# Redesigning a Minibinder Against a DUF302 Domain-Containing Protein

The target is a bacterial DUF302 domain-containing protein.

Target sequence: MLYTVESRKPVATICEDLAKACAEEKFGLLAVYDLMEKMREKGIEFGGECVIFEVCNPLKALQMLEKNPELSTVLPCRIAVFRASDGRMRISAIRPTALMEFYGSVDLQGAAAEVEKTLKKIVDRAAR

Starting binder sequence: GRDGRSRRAFRRVILRAFFEFYEMLYDILEEYERSGKKMNPYAEDYIQYLLERQEERIREYQQ

The two are predicted to dock like this:
């Protein structure tokens, strides 16, 4: 279901490299959520590091939505950058091909595989 | 990040990425207009939503 890699870099460096990798691969960056900072704004001490990126390949998104508007419930792609319980940084995303399998969208598996290949490159580059 | 200098550098990277995505969305719309192709109305609404969202993100990050 997931594609997950480890990184020895601090969270800020991973996030900067992730944003740059998105630009290099023509994945748009829609949003960034720093959960630790969001929780602090609400007076909640969240002791973990977790940043969520929403990223979008707009041409592939259009192709998918033209075939199945219900896919709007799972678009855009989400990449989580977080510190795991073992103290290591992880970068993780749900595989687009797994999502298309869940939705039974057989005719979109090719597009999902292309997005997934690029998503893995982005994640790998952010981790390195 | 917790370092103010590092946080400002990160915000500039993110702001640039937001502008780049905004430009991608406009390029898509211009290509459809130029080519005479019709975009599915639902897909068109989704692109418009993304444009409005990016305008808000850009304004937030420019403070």
């Amino acid at each position: 279901m997931l594609y997950t890699v480890e990184s020895r870099k601090p969270v800020a460096t991973i996030c900067e490299d992730l944003a740059k990798a998105c630009a290099e691969e023509k994945f748009g960056l829609l949003a960034v959520y720093d959960l630790m900072e969001k929780m602090r704004e609400k007076g909640i001490e969240f002791g973990g590091e977790c940043v969520i990126f929403e990223v979008c390949n707009p041409l592939k998104a259009l192709q998918m939505l033209e075939k199945n508007p219900e896919l709007s419930t799972v678009l855009p792609c989400r990449i989580a950058v977080f510190r795991a319980s073992d103290g290591r940084m992880r970068i993780s995303a749900i595989r687009p091909t797994a999502l298309m399998e869940f939705y039974g969208s057989v005719d979109l598996q090719g597009a999902a595989a292309e997005v997934e290949k690029t998503l893995k490159k982005i994640v790998d580059r952010a981790a390195r | 990040g917790r370092d103010g200098r590092s946080r400002r550098a990160f915000r500039r990277v993110i702001l640039r990425a937001f502008f780049e995505f905004y430009e991608m969305l406009y390029d898509i719309l211009e290509e459809y207009e130029r080519s005479g192709k019709k975009m599915n109305p639902y897909a068109e609404d989704y692109i418009q939503y993304l444009l409005e969202r990016q305008e808000e993100r850009i304004r937030e990050y420019q403070q």

Every structure and every effect on binding described here is computed, not measured in an experiment.

## Helix 1, helix 2 and the loop between them

Comment on whether F10→M together with R57→M favours or disfavours binding to the target.

It is predicted to favour binding, and both mutations carry forward into the running best. The starting binder has no pose the modelling can trust, so the old contacts of F10 (helix 1) and R57 (helix 2) cannot be described. In the new model, M10 sits against the target's A12 and C15, and M57 lies against its A31 and V32. Replacing a charged arginine with an apolar methionine probably suits those apolar neighbours. Because the mutations arrive together, neither can be credited alone.

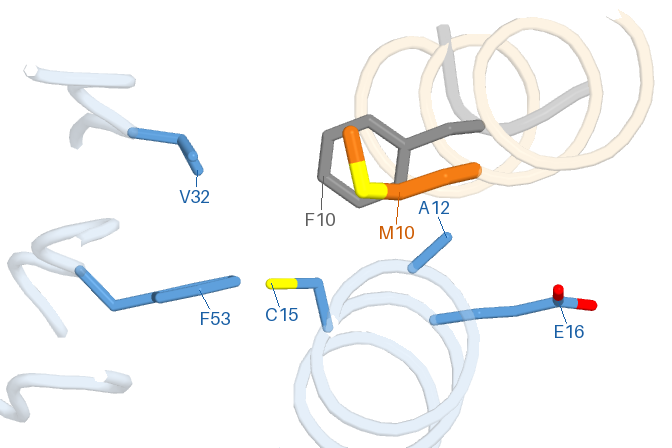
F10→M in close-up, with the old side chain gray, the new one orange and the target's A12, C15, E16, V32 and F53 blue. In every panel, a dashed line is a polar contact in that particular model; a bond that most other predictions lack is treated as absent in the text.

In terms of binding, is the I28→H, M57→L variant an improvement or a regression over the running best?

A large regression, by prediction, so the running best is unchanged. I28, in helix 1, rests on the target's P58 and L59, while M57, in helix 2, covers A31 and V32. With both mutations in place the model no longer settles on a reliable pose, and neither new side chain has a contact worth describing. Histidine is more polar than isoleucine, so it is probably a poor match for proline and leucine. M57→L is a milder swap, but its share of the loss cannot be separated.

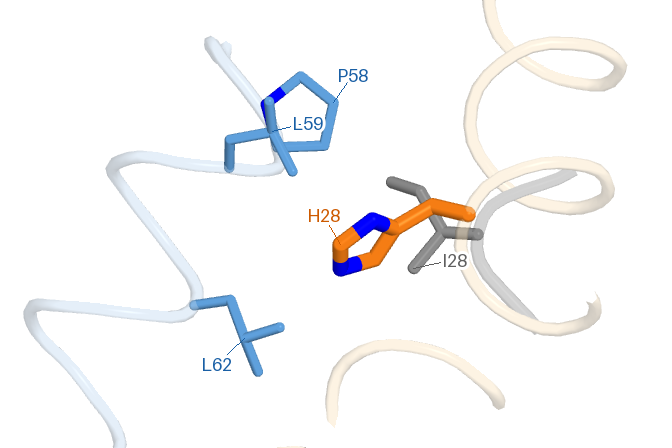
I28→H in close-up, with the target's P58, L59 and L62.

How does the N40→F variant stack up against the running best on binding?

It is predicted to come out ahead, and F40 joins the running best. Position 40 lies in the loop between the binder's two helices. N40 touches only the target's E66, whereas F40 reaches L62 and L65 as well. This mutation is made alone, so the gain belongs to it. The likely reason is that a large apolar ring covers leucines better than a small polar amide does.

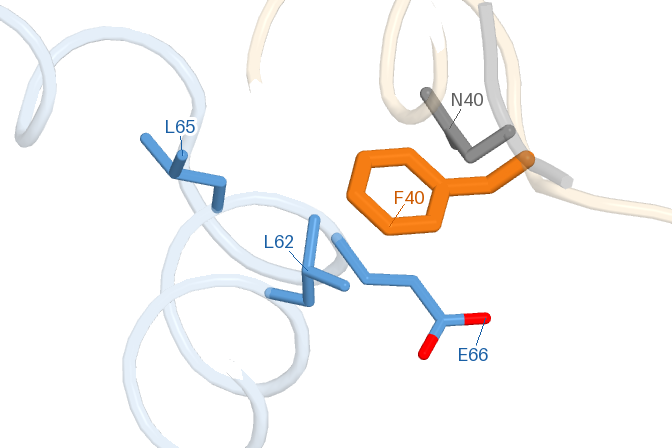
N40→F in close-up, with the target's L62, L65 and E66.

## Around the target's K38, L30 and P58

If E60→G were made, would binding to the target suffer?

Yes, binding is expected to suffer, and E60 stays. In helix 2 of the running best, the negative E60 forms a salt bridge with the target's positive K38. Glycine has no side chain to replace it, and G60 makes no lasting contact with the target. Nearby, the binder's M57 and Y61 both lose their hold on the target's V32. Losing the charge pair is the simplest explanation for the decline.

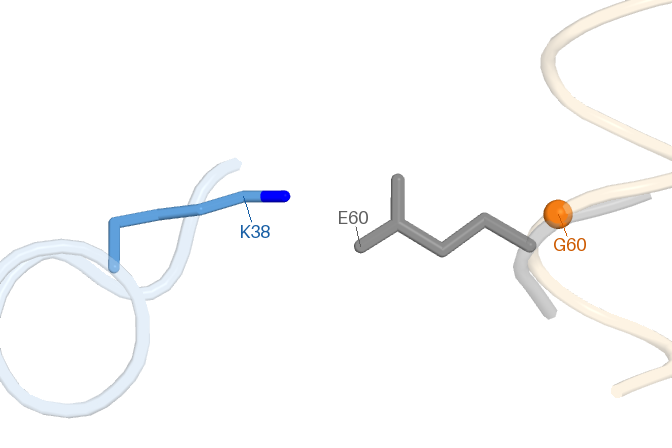
E60→G in close-up, with the target's K38.

Comment on whether L25→N together with L50→I favours or disfavours binding to the target.

It is predicted to disfavour binding strongly, and neither mutation is kept. L25, in helix 1, sits on the target's P58, and L50, in helix 2, sits on its L30. In the variant the modelled pose is no longer dependable, so both contacts disappear from view. Asparagine puts a polar amide where an apolar side chain met proline, which probably hurts. L50→I keeps the apolar character but changes the shape, and the pair does not show how much it contributes.

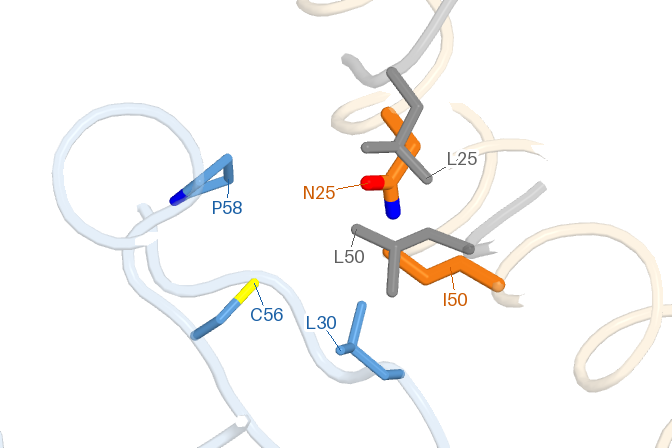
L25→N and L50→I in close-up, with the target's L30, C56 and P58.

In terms of binding, is the E20→D variant an improvement or a regression over the running best?

Neither; it is predicted to perform on par, and the running best keeps E20. This helix 1 residue only grazes the target's A23, and the shorter aspartate makes no lasting contact at all. Elsewhere, the side chain of the binder's Q54 gains a hydrogen bond to the backbone of the target's L30. The charge is unchanged and little contact was at stake, which probably explains the small effect.

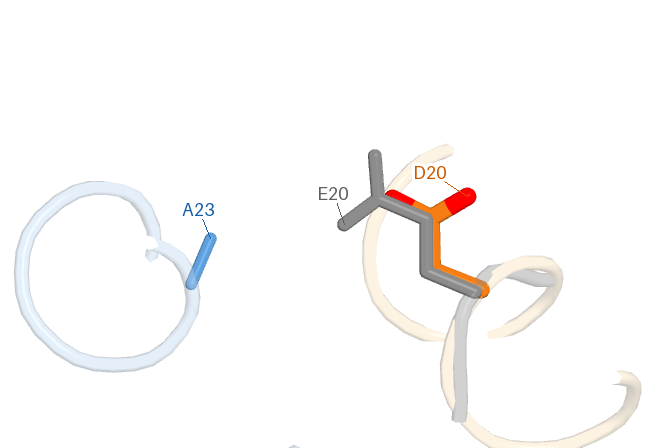
E20→D in close-up, with the target's A23.

How does the E60→I variant stack up against the running best on binding?

Behind it, according to the prediction, so E60 remains. As with glycine at this position, the salt bridge to the target's K38 is gone, and I60 finds no steady partner of its own. The binder's Y46 does gain a contact with the target's A61, but that does not rescue the variant. Isoleucine is far bulkier than glycine, so the shared fault is more likely the missing negative charge than a lack of size.

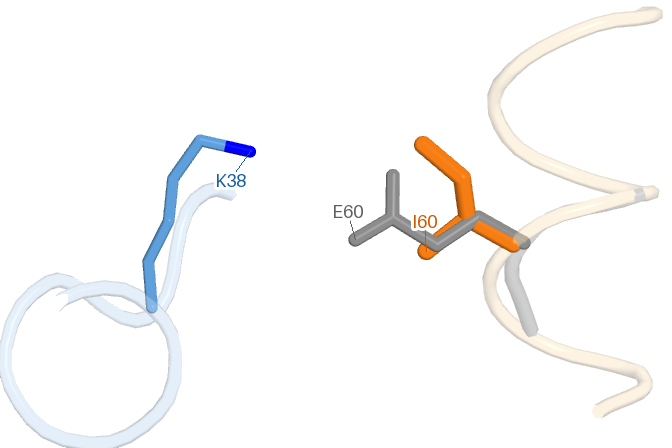
E60→I in close-up, with the target's K38.

## The binder's N-terminus, its loop and F21

If R2→M were made, would binding to the target suffer?

No, binding is predicted to improve, and M2 enters the running best. R2 lies in the loop before helix 1 and has no steady contact with the target. M2 settles against the target's V11 and A12, beside the area M10 already covers. The backbone of M10 also gains a hydrogen bond to the target's E16, although the binder's I14 loses its contact with L29. An apolar side chain probably suits valine and alanine better than a charged one.

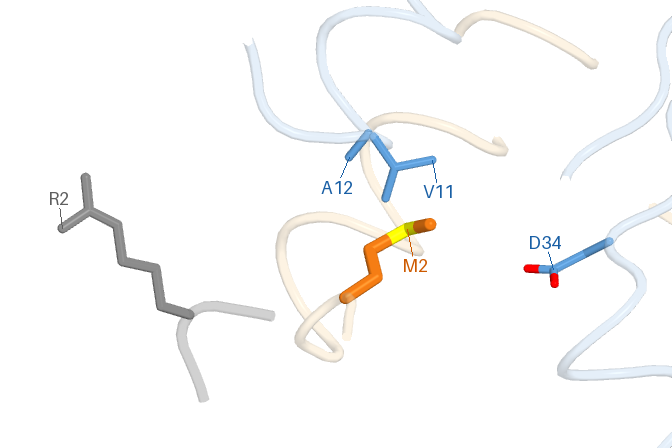
R2→M in close-up, with the old binder laid onto the new pose and the target's V11, A12 and D34.

Comment on whether F40→Y together with Y61→F favours or disfavours binding to the target.

It is predicted to disfavour binding, so F40 and Y61 both stay. In the loop, F40 covers the target's L62, L65 and E66, but Y40 keeps only E66. In helix 2, Y61 rests on the target's V32 and its side chain also hydrogen-bonds to that residue's backbone. F61 still rests on V32 but has no hydroxyl group, so the hydrogen bond is lost. Either change could plausibly weaken the interface, and the pair does not say which matters more.

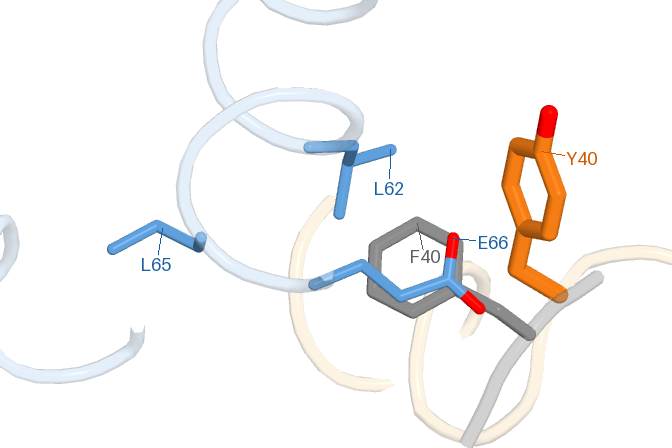
F40→Y in close-up, with the target's L62, L65 and E66.

In terms of binding, is the F21→L, F40→L variant an improvement or a regression over the running best?

A large regression, by prediction; both phenylalanines remain. F21, in helix 1, touches the target's G28, L30, C56 and P58, and L21 loses C56 from that set. In the loop, L40 keeps E66 but gives up L62 and L65. The binder's I14 gains L29 while I28 loses L59. Leucine is apolar too, but it is smaller and has no aromatic ring, so it probably fills these places less well. The two losses cannot be weighed separately.

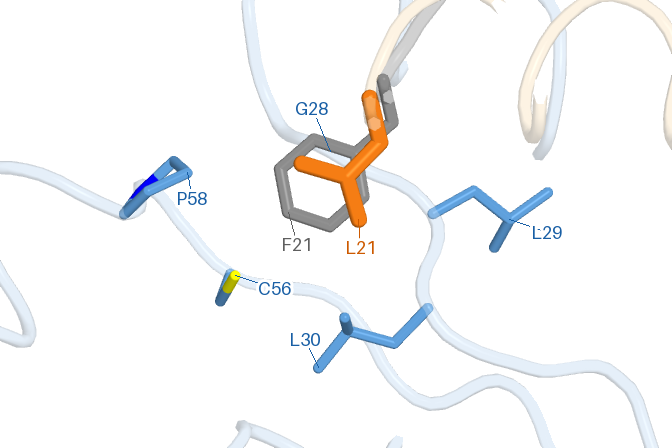
F21→L in close-up, from the variant that also carries F40→L, with the target's G28, L29, L30, C56 and P58.

How does the F21→L, E60→Q variant stack up against the running best on binding?

Far behind it, by prediction, and nothing is carried forward. L21 keeps G28 and L30 on the target but loses C56 and P58. Q60 only grazes K38, where E60 made a salt bridge; glutamine is similar in size but uncharged. Further contacts go too: I28 with P58, R53 with L30, and the hydrogen bond from M10's backbone to E16. I14 gains L29 in return. The lost charge probably contributes, but F21→L is changed at the same time.

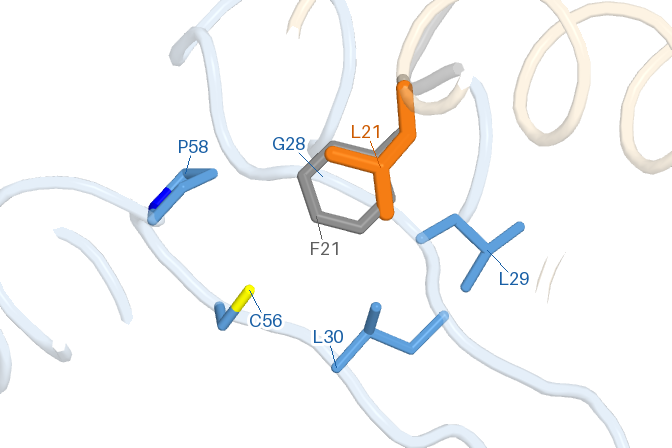
F21→L in close-up, from the variant that also carries E60→Q, with the target's G28, L29, L30, C56 and P58.

## Helix 2 beside L62 and L30, with F21 opposite

If A43→Q and R53→K were made, would binding to the target suffer?

No, binding is expected to improve, and both mutations join the running best. A43 rests on the target's L62; Q43 keeps that contact, adds E66, and its side chain hydrogen-bonds to the backbone of L62. R53 touches L30, hydrogen-bonds to Y33 and pairs with the negative E54. K53 keeps the first two and gains A31, but loses the salt bridge. Y46 trades L62 for L75, and F40 also leaves L62. The new hydrogen bond at position 43 may help, though the pair leaves the credit shared.

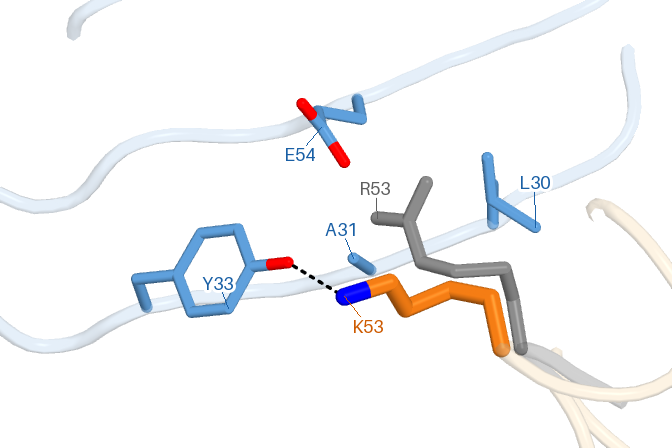
R53→K in close-up, with the target's L30, A31, Y33 and E54.

Comment on whether I28→L together with L50→Y favours or disfavours binding to the target.

It is predicted to disfavour binding, so I28 and L50 remain. L28 keeps P58 on the target but exchanges L59 for L62. Y50 stays on L30 and adds C56, so neither position is left empty. The visible losses lie elsewhere: the binder's M24 leaves K26, and K53 leaves A31. Tyrosine is much larger than leucine and may disturb its surroundings, but the contacts give no firm explanation.

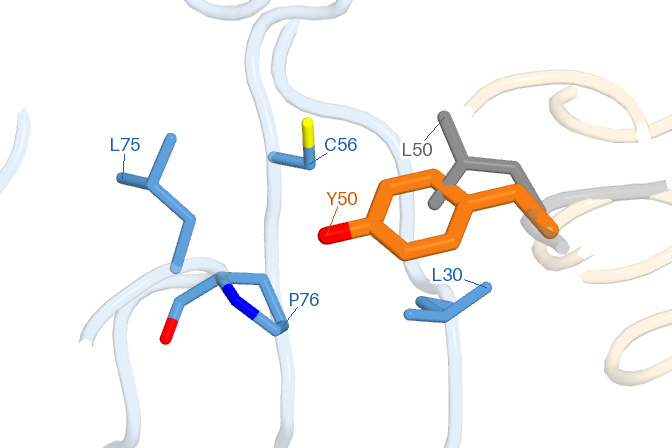
L50→Y in close-up, with the target's L30, C56, L75 and P76.

In terms of binding, is the F40→S, L50→M variant an improvement or a regression over the running best?

An improvement, by prediction, and both mutations are carried forward. By this stage F40 touches only the target's E66, and S40 makes no lasting contact. M50 stays on L30, just as L50 did. F21 picks up L29 but drops C56, while F18 and Q54 both leave L30. On balance contacts are lost, so they do not explain the gain. One possibility is that a small polar residue suits an exposed loop once the ring has little to cover.

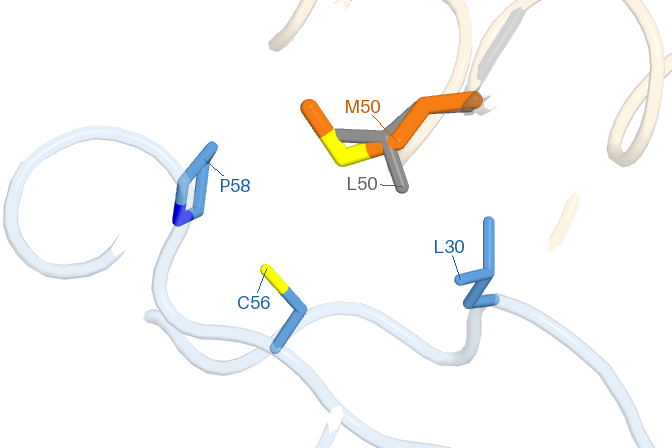
L50→M in close-up, with the target's L30, C56 and P58.

How does the F21→W variant stack up against the running best on binding?

It is predicted to fall behind, and F21 stays. F21 touches the target's G28, L29, L30 and P58, whereas W21 keeps only G28 and P58. Its neighbours in helix 1 lose ground as well: I14 and A17 both leave L29, and M24 leaves P58. Tryptophan is aromatic like phenylalanine but larger, so its extra bulk is the likely problem. Here the mutation stands alone, which ties the decline to position 21.

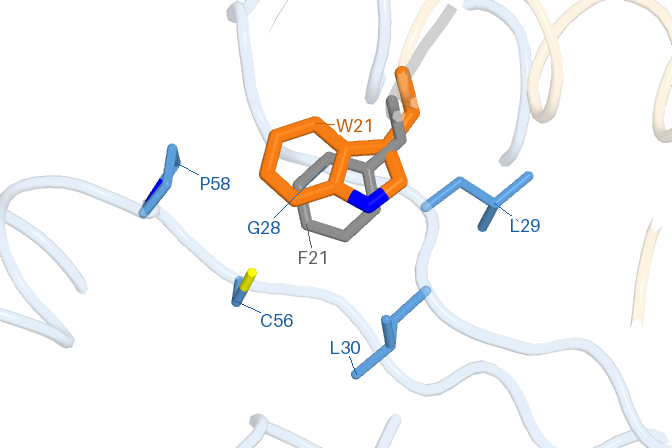
F21→W in close-up, with the target's G28, L29, L30, C56 and P58.

## Helix 2 from the target's P69 to its A31

If Y42→V and Q43→R were made, would binding to the target suffer?

No, it is predicted to hold steady, and the running best is unchanged. Y42 sits on the target's P69, while V42 turns to L65 and E66. R43 gives up Q43's hydrogen bond to the backbone of L62 but gains a salt bridge with the negative E66. S40 also hydrogen-bonds to E66, F21 reaches C56 and Y46 reaches L62. Against that, I14 and F21 leave L29, and L25 leaves P58. These gains and losses may roughly cancel.

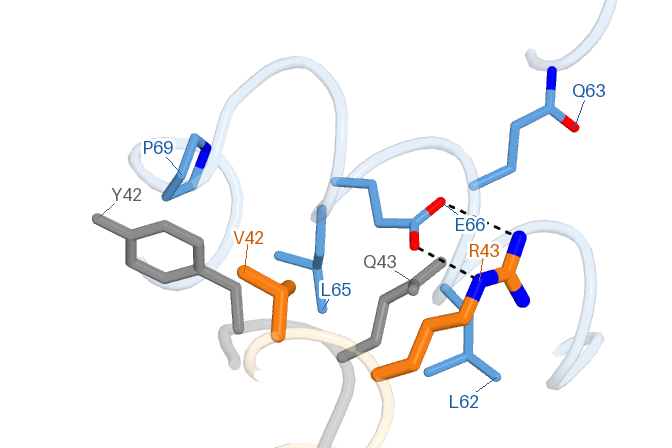
Y42→V and Q43→R in close-up, with the target's L62, Q63, L65, E66 and P69.

Comment on whether M39→K together with Y42→I favours or disfavours binding to the target.

It is predicted to do neither, so M39 and Y42 are kept. M39, in the loop, merely brushes the target's L62, and K39 has no steady contact. I42 holds on to P69 and adds L65, while F21 gains C56 and Y46 gains L62. These extra contacts bring no predicted benefit, and the model does not show why. The swap at position 39 probably matters little, given how slight its contact was.

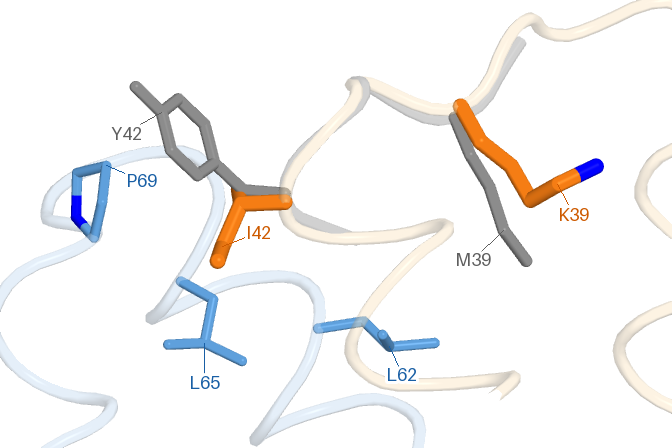
M39→K and Y42→I in close-up, with the target's L62, L65 and P69.

In terms of binding, is the G1→A, M57→I variant an improvement or a regression over the running best?

A large regression, by prediction, and neither mutation is kept. A1 grazes the target's E49 just as G1 does, and I57 still rests on A31 as M57 does. The changes appear around them: I14 leaves L29, K53 leaves A31 and Y61 leaves V32. Isoleucine is branched and less flexible than methionine, so it may fit worse here, but the direct contacts alone do not account for so large a drop.

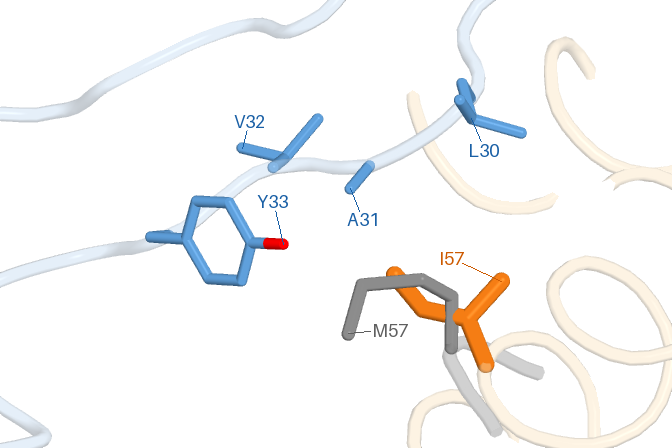
M57→I in close-up, with the target's L30, A31, V32 and Y33.

How does the Y46→N variant stack up against the running best on binding?

Roughly level, by prediction, so Y46 stays. Y46 covers the target's L65 and L75, while N46 only skims L62 and L65. Q43 also loses both its hydrogen bond to the backbone of L62 and its packing there. In exchange, F21 gains C56, S40 hydrogen-bonds to E66 and Y42 gains L65. Those gains may offset the lost tyrosine contacts.

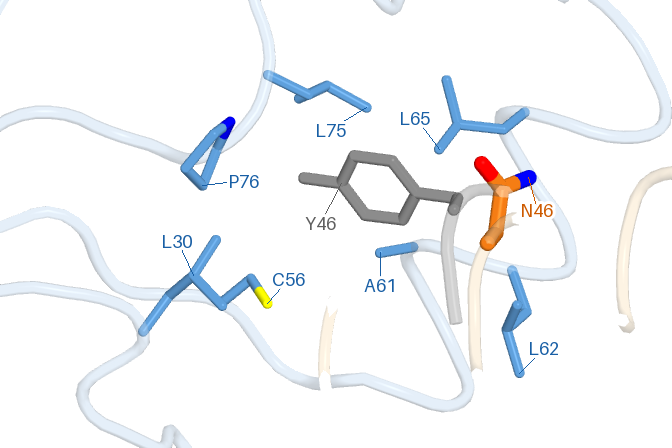
Y46→N in close-up, with the target's L30, C56, A61, L62, L65, L75 and P76.

## The complete interface

Which design ends up best overall?

It is the one reached with F40→S and L50→M. Relative to the start it carries R2→M, F10→M, N40→S (by way of phenylalanine), A43→Q, L50→M, R53→K and R57→M. It is predicted to bind far better than the starting design, and its modelled pose is now a confident one.

Final binder sequence: GMDGRSRRAMRRVILRAFFEFYEMLYDILEEYERSGKKMSPYQEDYIQYMLEKQEEMIREYQQ

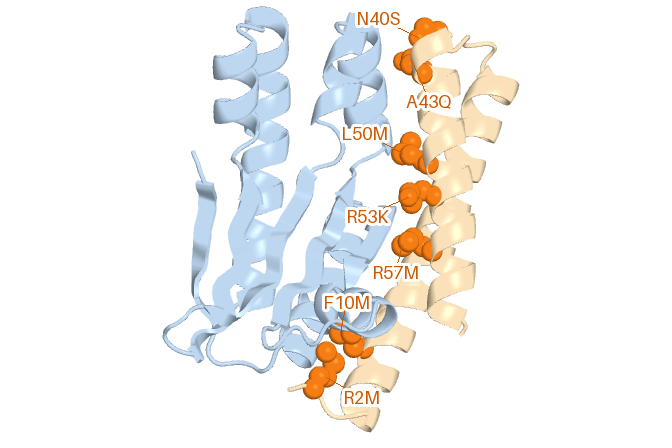
The whole final complex, with the target pale blue, the binder pale orange and the side chains that differ from the start shown as orange spheres.

## What this target wants from a binder

Which positions carry the interface, and what does each need?

The predictions favour an apolar face on helix 1. F21, against the target's G28, L29, L30 and P58, is the clearest case: tryptophan alone does worse, and leucine appears only in variants that fall far behind. L25 and I28 meet P58 and should probably stay apolar, though their polar replacements were tested only alongside other mutations. Methionine at position 2 helps on its own beside V11 and A12; M10 continues that patch.

On helix 2, E60 needs its negative charge for the target's K38. Glycine and isoleucine each do worse alone, and glutamine fares badly in a pair. Methionine is favoured at 57 and 50, near A31 and L30, but no variant isolates either. Y61 probably benefits from its hydroxyl group, and Q43 from its polar reach to L62.

What should be avoided? Chiefly, uncharged residues at 60 and substitutes for F21; polar residues facing P58 also look risky. Positions 20, 42 and 46 appear more forgiving. Position 40 depends on context: phenylalanine beats asparagine early on, yet serine is later accepted alongside L50→M. Counting contacts is therefore not a reliable guide by itself.